Researcher: The target is FlgB, a flagellar basal body rod protein from a Bacillota bacterium: MLGDNTLTILSKALDALSLRHEVIADNIANVNTPGFKAKYVRFEDELKAAASRGDLAAFRPVIEEDQLAVRADGNSVDIDLENARLAETSITYSAISQLVSSRFSLLKYVISEGRR

The starting binder is a nanobody: EVQLVESGGGLVQPGGSLRLSCAASGFSISDYTMAWFRQAPGKEREGVSGIDHRRNILYYADSVKGRFTISSDNAKNTVYLQMNSLRPEDTAVYYCARLSPSSRFNIAASTVDYWGKGTLVTVSS

Structure prediction before any mutation:
Amino acid sequence: MLGDNTLTILSKALDALSLRHEVIADNIANVNTPGFKAKYVRFEDELKAAASRGDLAAFRPVIEEDQLAVRADGNSVDIDLENARLAETSITYSAISQLVSSRFSLLKYVISEGRR
Amino acid sequence: EVQLVESGGGLVQPGGSLRLSCAASGFSISDYTMAWFRQAPGKEREGVSGIDHRRNILYYADSVKGRFTISSDNAKNTVYLQMNSLRPEDTAVYYCARLSPSSRFNIAASTVDYWGKGTLVTVSS
């Protein structure tokens, strides 16, 4: 795949951010579920390491339980933290989406100059 | 018939390593979330690690992250758990499990469809 290693990295990041968004939404939906343990998706260091090794096919995001305080009903969701993480995830997703768009626009520009 | 057969347990000194294997039959592991659980004497079973090939997700309990690695060989229909830097607290019967398709991001015993027979891991000097 000529010249698309960066696009593969960005695509993997978008997939991982989408998963992170889903997990945060699931935490928020369970803010009142007794015993529910909030979870968090980690991927940035793992993706960086996989990219450095040239082994992006093996990259997988990781779901972990948060080590947050547990309420009396056993639930560990902190709704303010989850909302902050959701906003951060959305901002990061938009930034990466723009980078992907810019990459495709550059490719279309190069191709439209008559170069084959 | 769905079967999950664990192997690789044993006695090991603190700081040592073991690799557990879970041979599955009756279904393809690539269609499910597969997980390892453990149960120490007098405690409830707890999720240790999981792998979901459909969504390309790994799960690790906080107590084992950085020390345990889950992997699979789909051609052999086998899931592995590489356990490094073992501690006495890791002493338990380890179970392979197939999770319900309705499971979401939860590696809990209540989400398990099928359990393996278990393999004992003892970490003691």
């Amino acid at each position: 795949m000529l010249g698309d290693n960066t696009l593969t990295i960005l695509s993997k990041a978008l997939d991982a951010l989408s998963l992170r968004h889903e997990v945060i939404a699931d935490n928020i939906a369970n803010v009142n579920t007794p015993g529910f343990k909030a979870k968090y998706v980690r991927f940035e260091d793992e993706l960086k390491a996989a990219a450095s090794r040239g082994d992006l096919a093996a990259f997988r995001p990781v779901i972990e339980e948060d080590q947050l305080a547990v309420r009396a009903d056993g639930n560990s969701v902190d709704i303010d933290l989850e909302n902050a993480r959701l906003a951060e995830t959305s901002i990061t997703y938009s930034a990466i989406s723009q980078l992907v768009s810019s990459r495709f626009s550059l490719l279309k520009y190069v191709i439209s100059e008559g170069r084959r | 018939e769905v079967q999950l057969v664990e192997s690789g347990g044993g006695l090991v000194q603190p700081g040592g390593s073991l690799r557990l294997s879970c041979a599955a039959s009756g279904f393809s592991i690539s269609d499910y979330t597969m997980a390892w659980f453990r149960q120490a004497p007098g405690k409830e079973r707890e999720g240790v690690s999981g792998i979901d090939h459909r969504r390309n997700i790994l799960y690790y309990a906080d107590s084992v992250k950085g020390r345990f690695t889950i992997s699979s060989d789909n051609a052999k229909n086998t899931v592995y758990l590489q356990m490094n830097s073992l501690r006495p607290e890791d002493t338990a019967v380890y179970y392979c499990a197939r999770l319900s398709p309705s499971s979401r991001f939860n590696i809990a015993a209540s989400t398990v469809d099928y359990w393996g027979k278990g393999t004992l891991v003892t970490v003691s000097s």

How does it sit?

Modeller: Every structure and binding outcome here is a prediction, with nothing measured. Numbering runs sequentially along each chain, with no antibody scheme. CDR2 lies alongside target residues 60 to 63, and the backbones of binder L58 and Y60 hydrogen-bond to that stretch. In CDR3, F105 rests against a target helix. Nearby, binder R55 and R104 form salt bridges with target E22 and D26, respectively.

Researcher: Binder L58 lies against target R60 and V62, and R104 pairs with target D26. What's the binding verdict on L58->I/R104->H?

Modeller: Unfavorable: weaker predicted binding, with no reliable placement on the target. Histidine is shorter than arginine and mostly uncharged, so it may forfeit the salt bridge, but either mutation could be responsible.

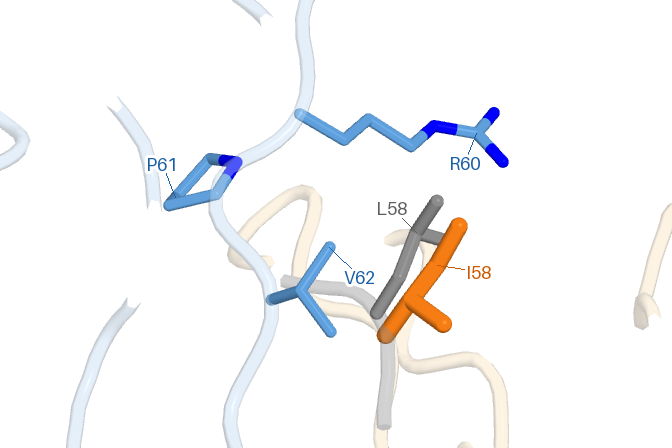
L58->I beside target R60, P61 and V62, with the old side chain gray, the new one orange and target residues blue. The close-ups each come from a single predicted structure, whose polar contacts are dashed; the discussion ignores those that don't recur across predictions.

Researcher: Binder I57 touches target L19 and I63, and Y59 also meets I63. Does I57->A/Y59->F make this a better binder?

Modeller: Yes, it is predicted to, and it becomes the current lead. Both new residues touch target I63, although A57 no longer reaches L19 and binder Y60 loses its backbone bond to I63. Less bulk or one less hydroxyl may suit this hydrophobic spot, but the contacts don't explain the gain.

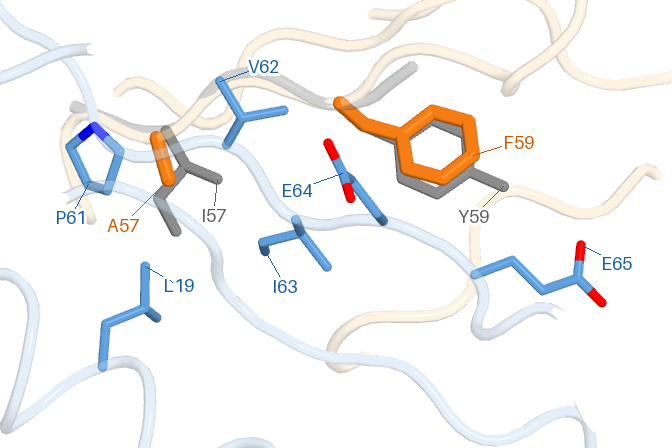
I57->A/Y59->F with target L19 and P61 through E65.

Researcher: Binder R55 pairs with target E22, while N106 grazes target K39. Does R55->V/N106->Y improve binding, or is it a liability?

Modeller: It's a major predicted liability, and the complex has no dependable pose. Valine cannot form the salt bridge, and tyrosine may be too bulky at 106. Those effects can't be separated here.

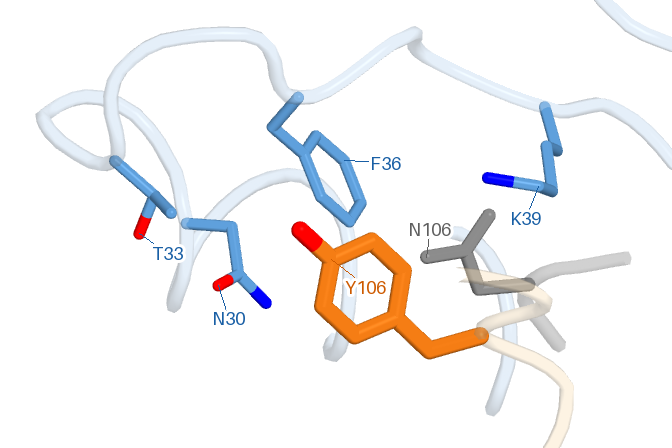
N106->Y with target N30, T33, F36 and K39.

Researcher: Binder L58 contacts target R60 and V62, R104 pairs with D26, and F105 covers target L19, E22, V23, D26 and I63. What's the verdict on L58->Y/R104->H/F105->L?

Modeller: Strongly unfavorable: much weaker predicted binding, again without a trustworthy pose. Changing the strand contact and the helix contacts together may leave too little to anchor the binder.

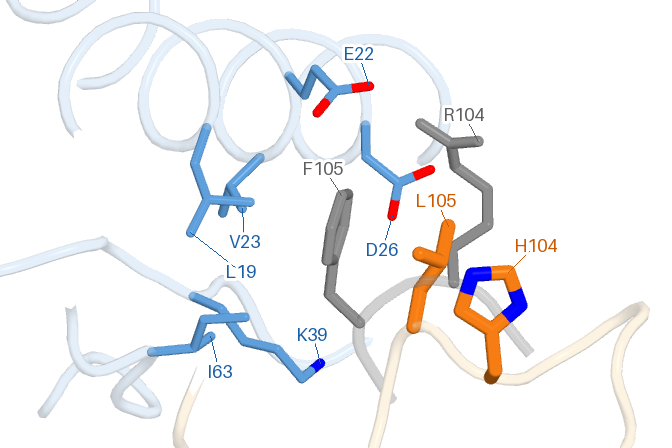
R104->H/F105->L laid onto the earlier design's pose, with target L19, E22, V23, D26, K39 and I63.

Researcher: Binder R55 still has its salt bridge to target E22. Does R55->E alone make a better binder?

Modeller: No, a worse one in the prediction. E55 touches target L19 but puts a negative charge near E22. Binder R104 also loses its bridge to D26, and binder K65 approaches the similarly charged target R42. Poorer electrostatics probably account for the drop in this sequence.

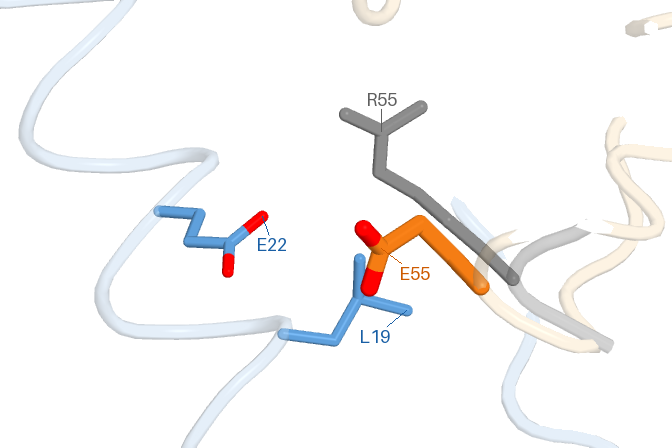
R55->E with target L19 and E22.

Researcher: Binder F105 spans the target helix from L19 to D26 and reaches I63. Does F105->K improve binding, or is it a liability?

Modeller: It's a severe predicted liability, with no settled pose. Lysine might seem suited to target E22 and D26, but a flexible, charged chain probably cannot replace a flat ring against L19 and V23.

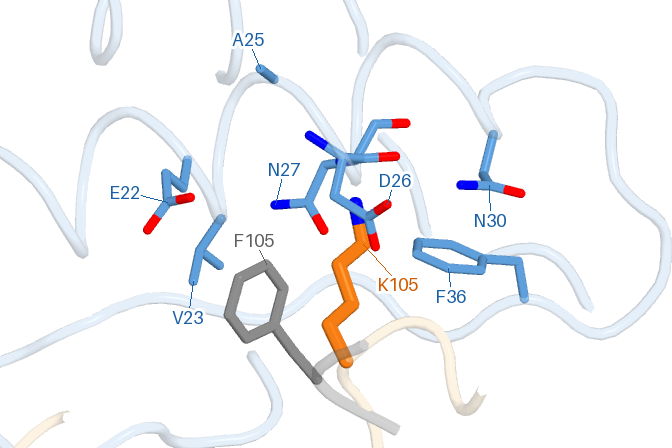
F105->K laid onto the earlier design's pose, with target E22, V23, A25, D26, N27, N30 and F36.

Researcher: Binder D52, in CDR2, has no consistent contact with the target. What's the verdict on D52->I?

Modeller: Very favorable: much stronger predicted binding, so this is now the current lead. I52 only brushes target I63, while binder F59 gains contact with target E65. That seems little for such a gain. Perhaps removing a charge beside a hydrophobic patch helps, or isoleucine steadies the loop.

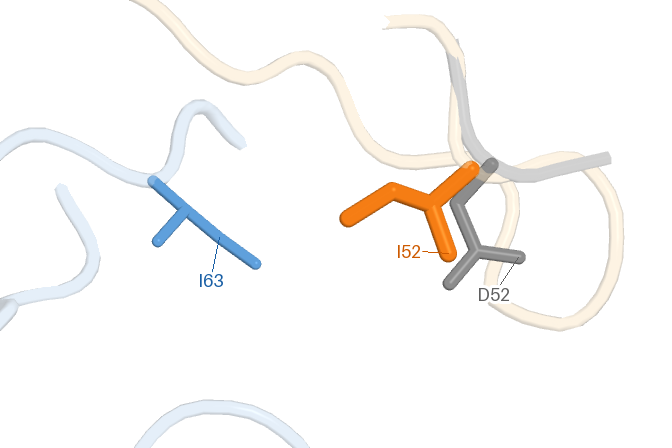
D52->I beside target I63.

Researcher: Binder L58 now leans on target R60, and F59 on target K39, I63 and E65. Does L58->E/F59->Y make a better binder?

Modeller: No, it's predicted to be worse. E58 keeps the R60 contact and the backbone bonds, without forming a salt bridge. Y59 touches K39 and I63 and hydrogen-bonds to E65. The contacts don't explain the loss, though partly burying polar groups could cost more than that bond returns.

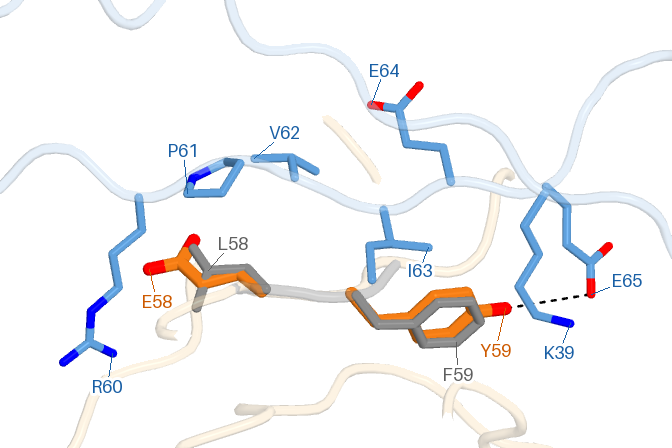
L58->E/F59->Y with target K39 and R60 through E65.

Researcher: Binder R55 touches target L19 and pairs with E22, N56 hydrogen-bonds to target R60, and D113 makes no lasting contact. Does R55->E/N56->H/D113->E improve binding, or is it a liability?

Modeller: It improves predicted binding and becomes the current lead. E55 keeps the L19 contact but sits near E22's like charge, H56 skims target R60 and P61, and E113 stays clear. Binder R104 loses target D26, and F105 loses L19. However, binder A57 gains target P61, and binder Y60 and D62 gain backbone hydrogen bonds with target E65.

The longer strand pairing may outweigh the losses. Since R55->E hurt by itself in an earlier lead, its effect may depend on its neighbours, and no single mutation can take the credit.

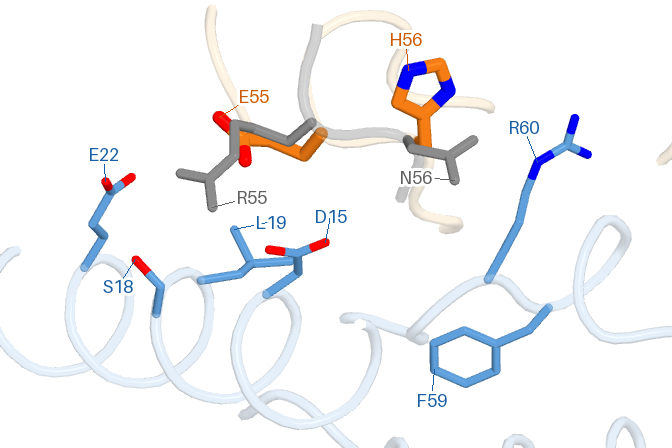
R55->E/N56->H with target D15, S18, L19, E22, F59 and R60.

Researcher: Binder S28 and T111 have no regular target contacts, and N106 lightly touches target D26 and K39. What's the verdict on S28->T/N106->A/T111->D?

Modeller: Favorable: stronger predicted binding, and the current lead takes all three. A106 settles against target K39, while T28 and D111 stay off the interface. Binder F105 regains target L19 and gives up I63. A smaller neighbour may let the ring sit better on the helix, though that mutation isn't isolated.

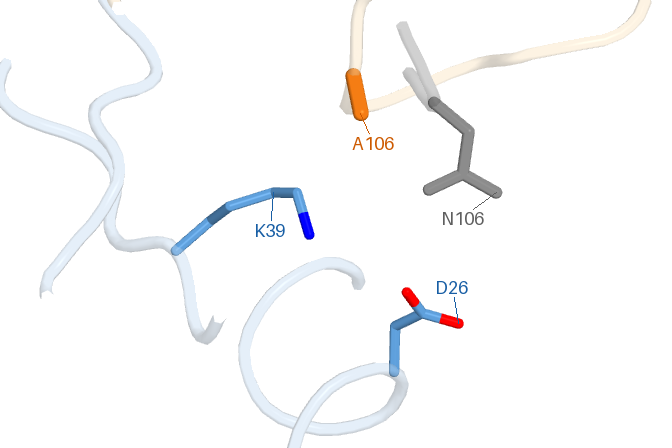
N106->A with target D26 and K39.

Researcher: Binder F105 now covers target L19, E22, V23 and D26. Does F105->L make a better binder?

Modeller: No, the prediction is a worse one. Leucine keeps the other helix contacts but misses L19. Being hydrophobic seems insufficient here without the ring's reach.

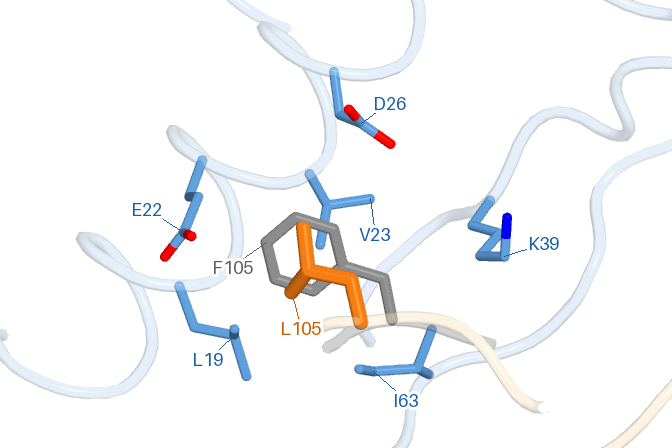
F105->L with target L19, E22, V23, D26, K39 and I63.

Researcher: Binder L58 rests on target R60 and V62, and F105 on that helix face. Does L58->V/F105->S improve binding, or is it a liability?

Modeller: It's a large predicted liability. V58 keeps its backbone bonds and target V62 but loses R60. S105 leaves the helix and touches target I63, and binder Y60 loses its backbone bond to target E65. Losing the helix contact probably matters most, although both side chains shrink.

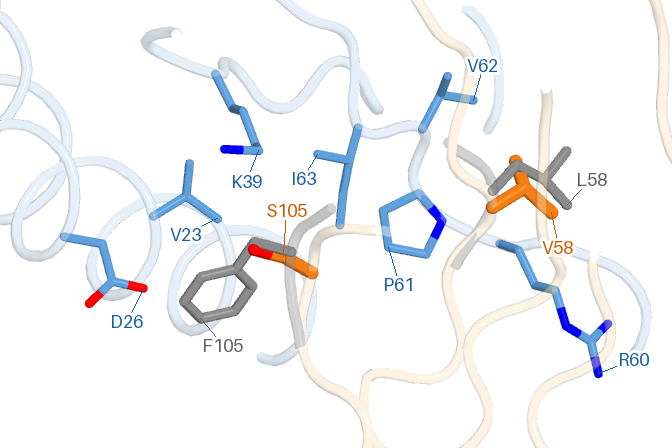
L58->V/F105->S with target V23, D26, K39 and R60 through I63.

Researcher: Binder A57 sits against target P61 and I63, and F59 against I63 and E65. What's the verdict on A57->M/F59->R?

Modeller: Very unfavorable: far weaker predicted binding, and no convincing placement. Methionine may crowd the strand, or arginine may bring a charge too close to target I63, despite the acidic E65 nearby.

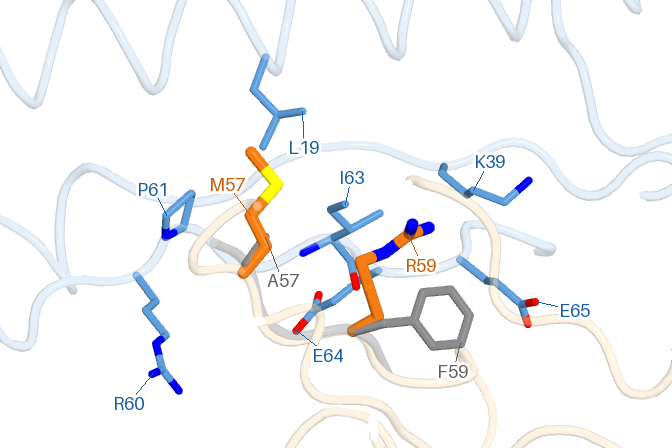
A57->M/F59->R laid onto the earlier design's pose, with target L19, K39, R60, P61, I63, E64 and E65.

Researcher: Back to binder F105 and its contacts with target L19, E22, V23 and D26. Does F105->N make a better binder?

Modeller: No, a far worse one by prediction. Asparagine only glances off target V23, D26, K39 and I63. A small polar amide presumably leaves the helix's hydrophobic surface uncovered.

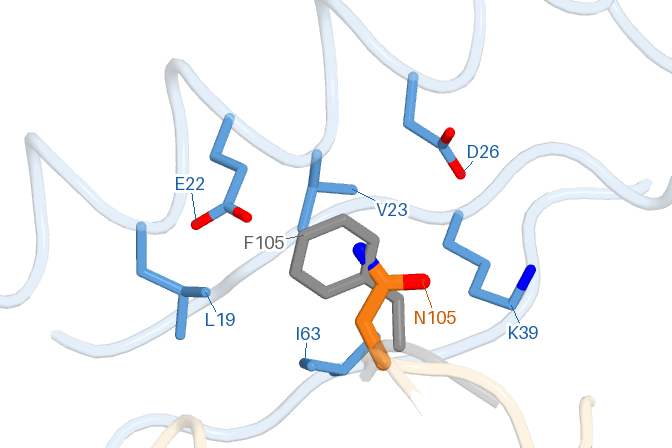
F105->N with target L19, E22, V23, D26, K39 and I63.

Researcher: Binder I51 grazes target R60, H56 grazes R60 and P61, and F59 lies on target I63 and E65. Does I51->Y/H56->Q/F59->T improve binding, or is it a liability?

Modeller: It's a predicted liability. Y51 and Q56 remain marginal, and T59 hydrogen-bonds to target I63's backbone. Binder K65 gains a salt bridge with target E64, and F105 reaches I63. But binder Y60 and D62 lose their backbone bonds to the strand, leaving D62 near target E65's negative charge. The ring at 59 may help hold that pairing together.

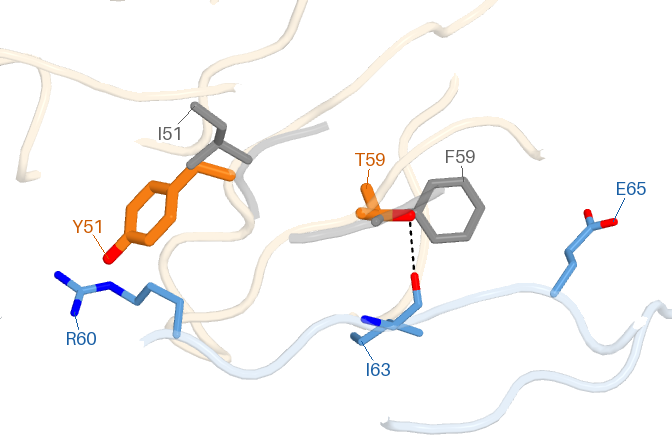
I51->Y/F59->T with target R60, I63 and E65.

Researcher: Binder I52 brushes target I63, F105 covers the helix, and A106 meets target K39. What's the verdict on I52->V/F105->L/A106->P?

Modeller: Unfavorable: weaker predicted binding. V52 and P106 make no consistent contact, and L105 shifts off the helix to target K39 and I63. Binder E55 escapes target E22's charge and binder K65 hydrogen-bonds to target Y40, but these apparently don't compensate. F105->L was already costly alone, so it may explain much of this.

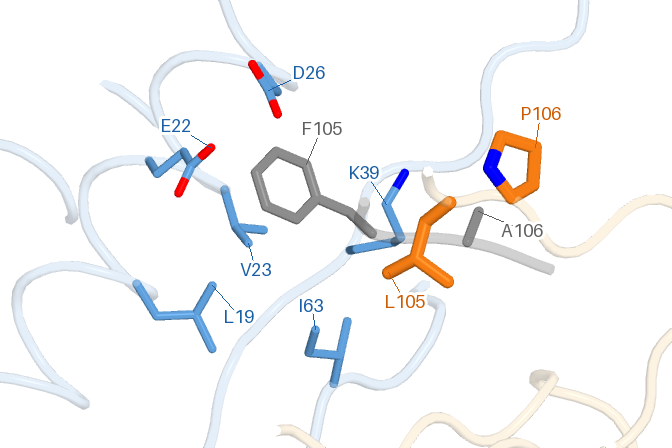
F105->L/A106->P with target L19, E22, V23, D26, K39 and I63.

Researcher: Binder A57 touches target P61 and I63. Does A57->G make a better binder?

Modeller: No, it's predicted to be much worse. Glycine only skims target L19 and P61. Binder F59 loses target E65, and Y60 loses its backbone bonds to I63 and E65. Binder D62 gains a hydrogen bond to target Q67 but nears E65's charge, while K65 pairs with target E64. Alanine's methyl probably fills a small space and limits backbone flexibility, keeping the strands aligned.

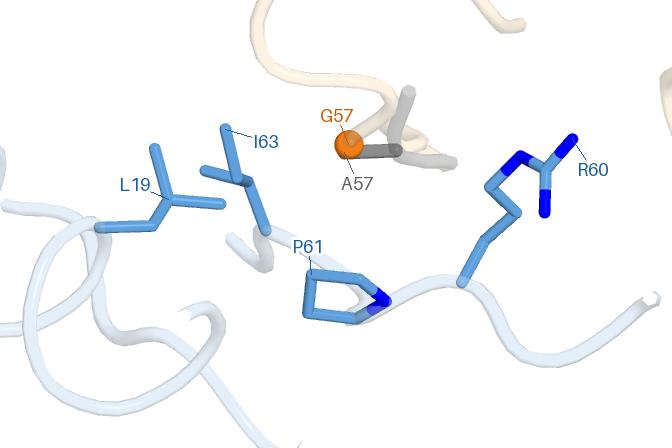
A57->G with target L19, R60, P61 and I63.

Researcher: Which design comes out best overall?

Modeller: The one carrying S28->T/D52->I/R55->E/N56->H/I57->A/Y59->F/N106->A/T111->D/D113->E: EVQLVESGGGLVQPGGSLRLSCAASGFTISDYTMAWFRQAPGKEREGVSGIIHREHALFYADSVKGRFTISSDNAKNTVYLQMNSLRPEDTAVYYCARLSPSSRFAIAASDVEYWGKGTLVTVSS

Its predicted binding is far stronger than the start's, and its modelled interface is confident. Binder R104 now pairs with target E22, which may soften the repulsion from E55.

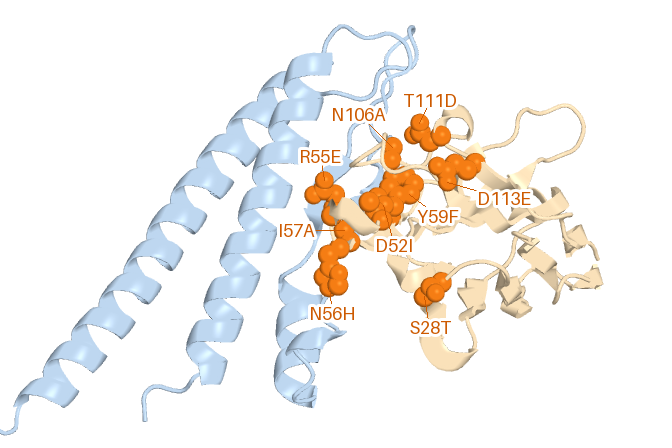
The whole final complex, with the target pale blue, the binder pale orange and side chains that differ from the start as orange spheres.

Researcher: So what does this target want from a binder?

Modeller: The predictions favor a strand paired along target P61 to E65 and an aromatic ring on the helix at L19, E22, V23 and D26. Binder positions 58, 60 and 62 supply the backbone bonds. Alongside them, the favored residues are alanine at 57, leucine at 58 and phenylalanine at 59, with hydrophobic isoleucine rather than aspartate at 52. On the helix, they favor phenylalanine at 105, flanked by arginine at 104 and alanine at 106. The evidence is firmest for 52, 57 and 105, where mutations appear singly.

They argue against glycine at 57 and smaller, polar or charged replacements at 105. They also discourage trading strand pairing for surface salt bridges, since mutants that make that exchange are predicted to bind more weakly.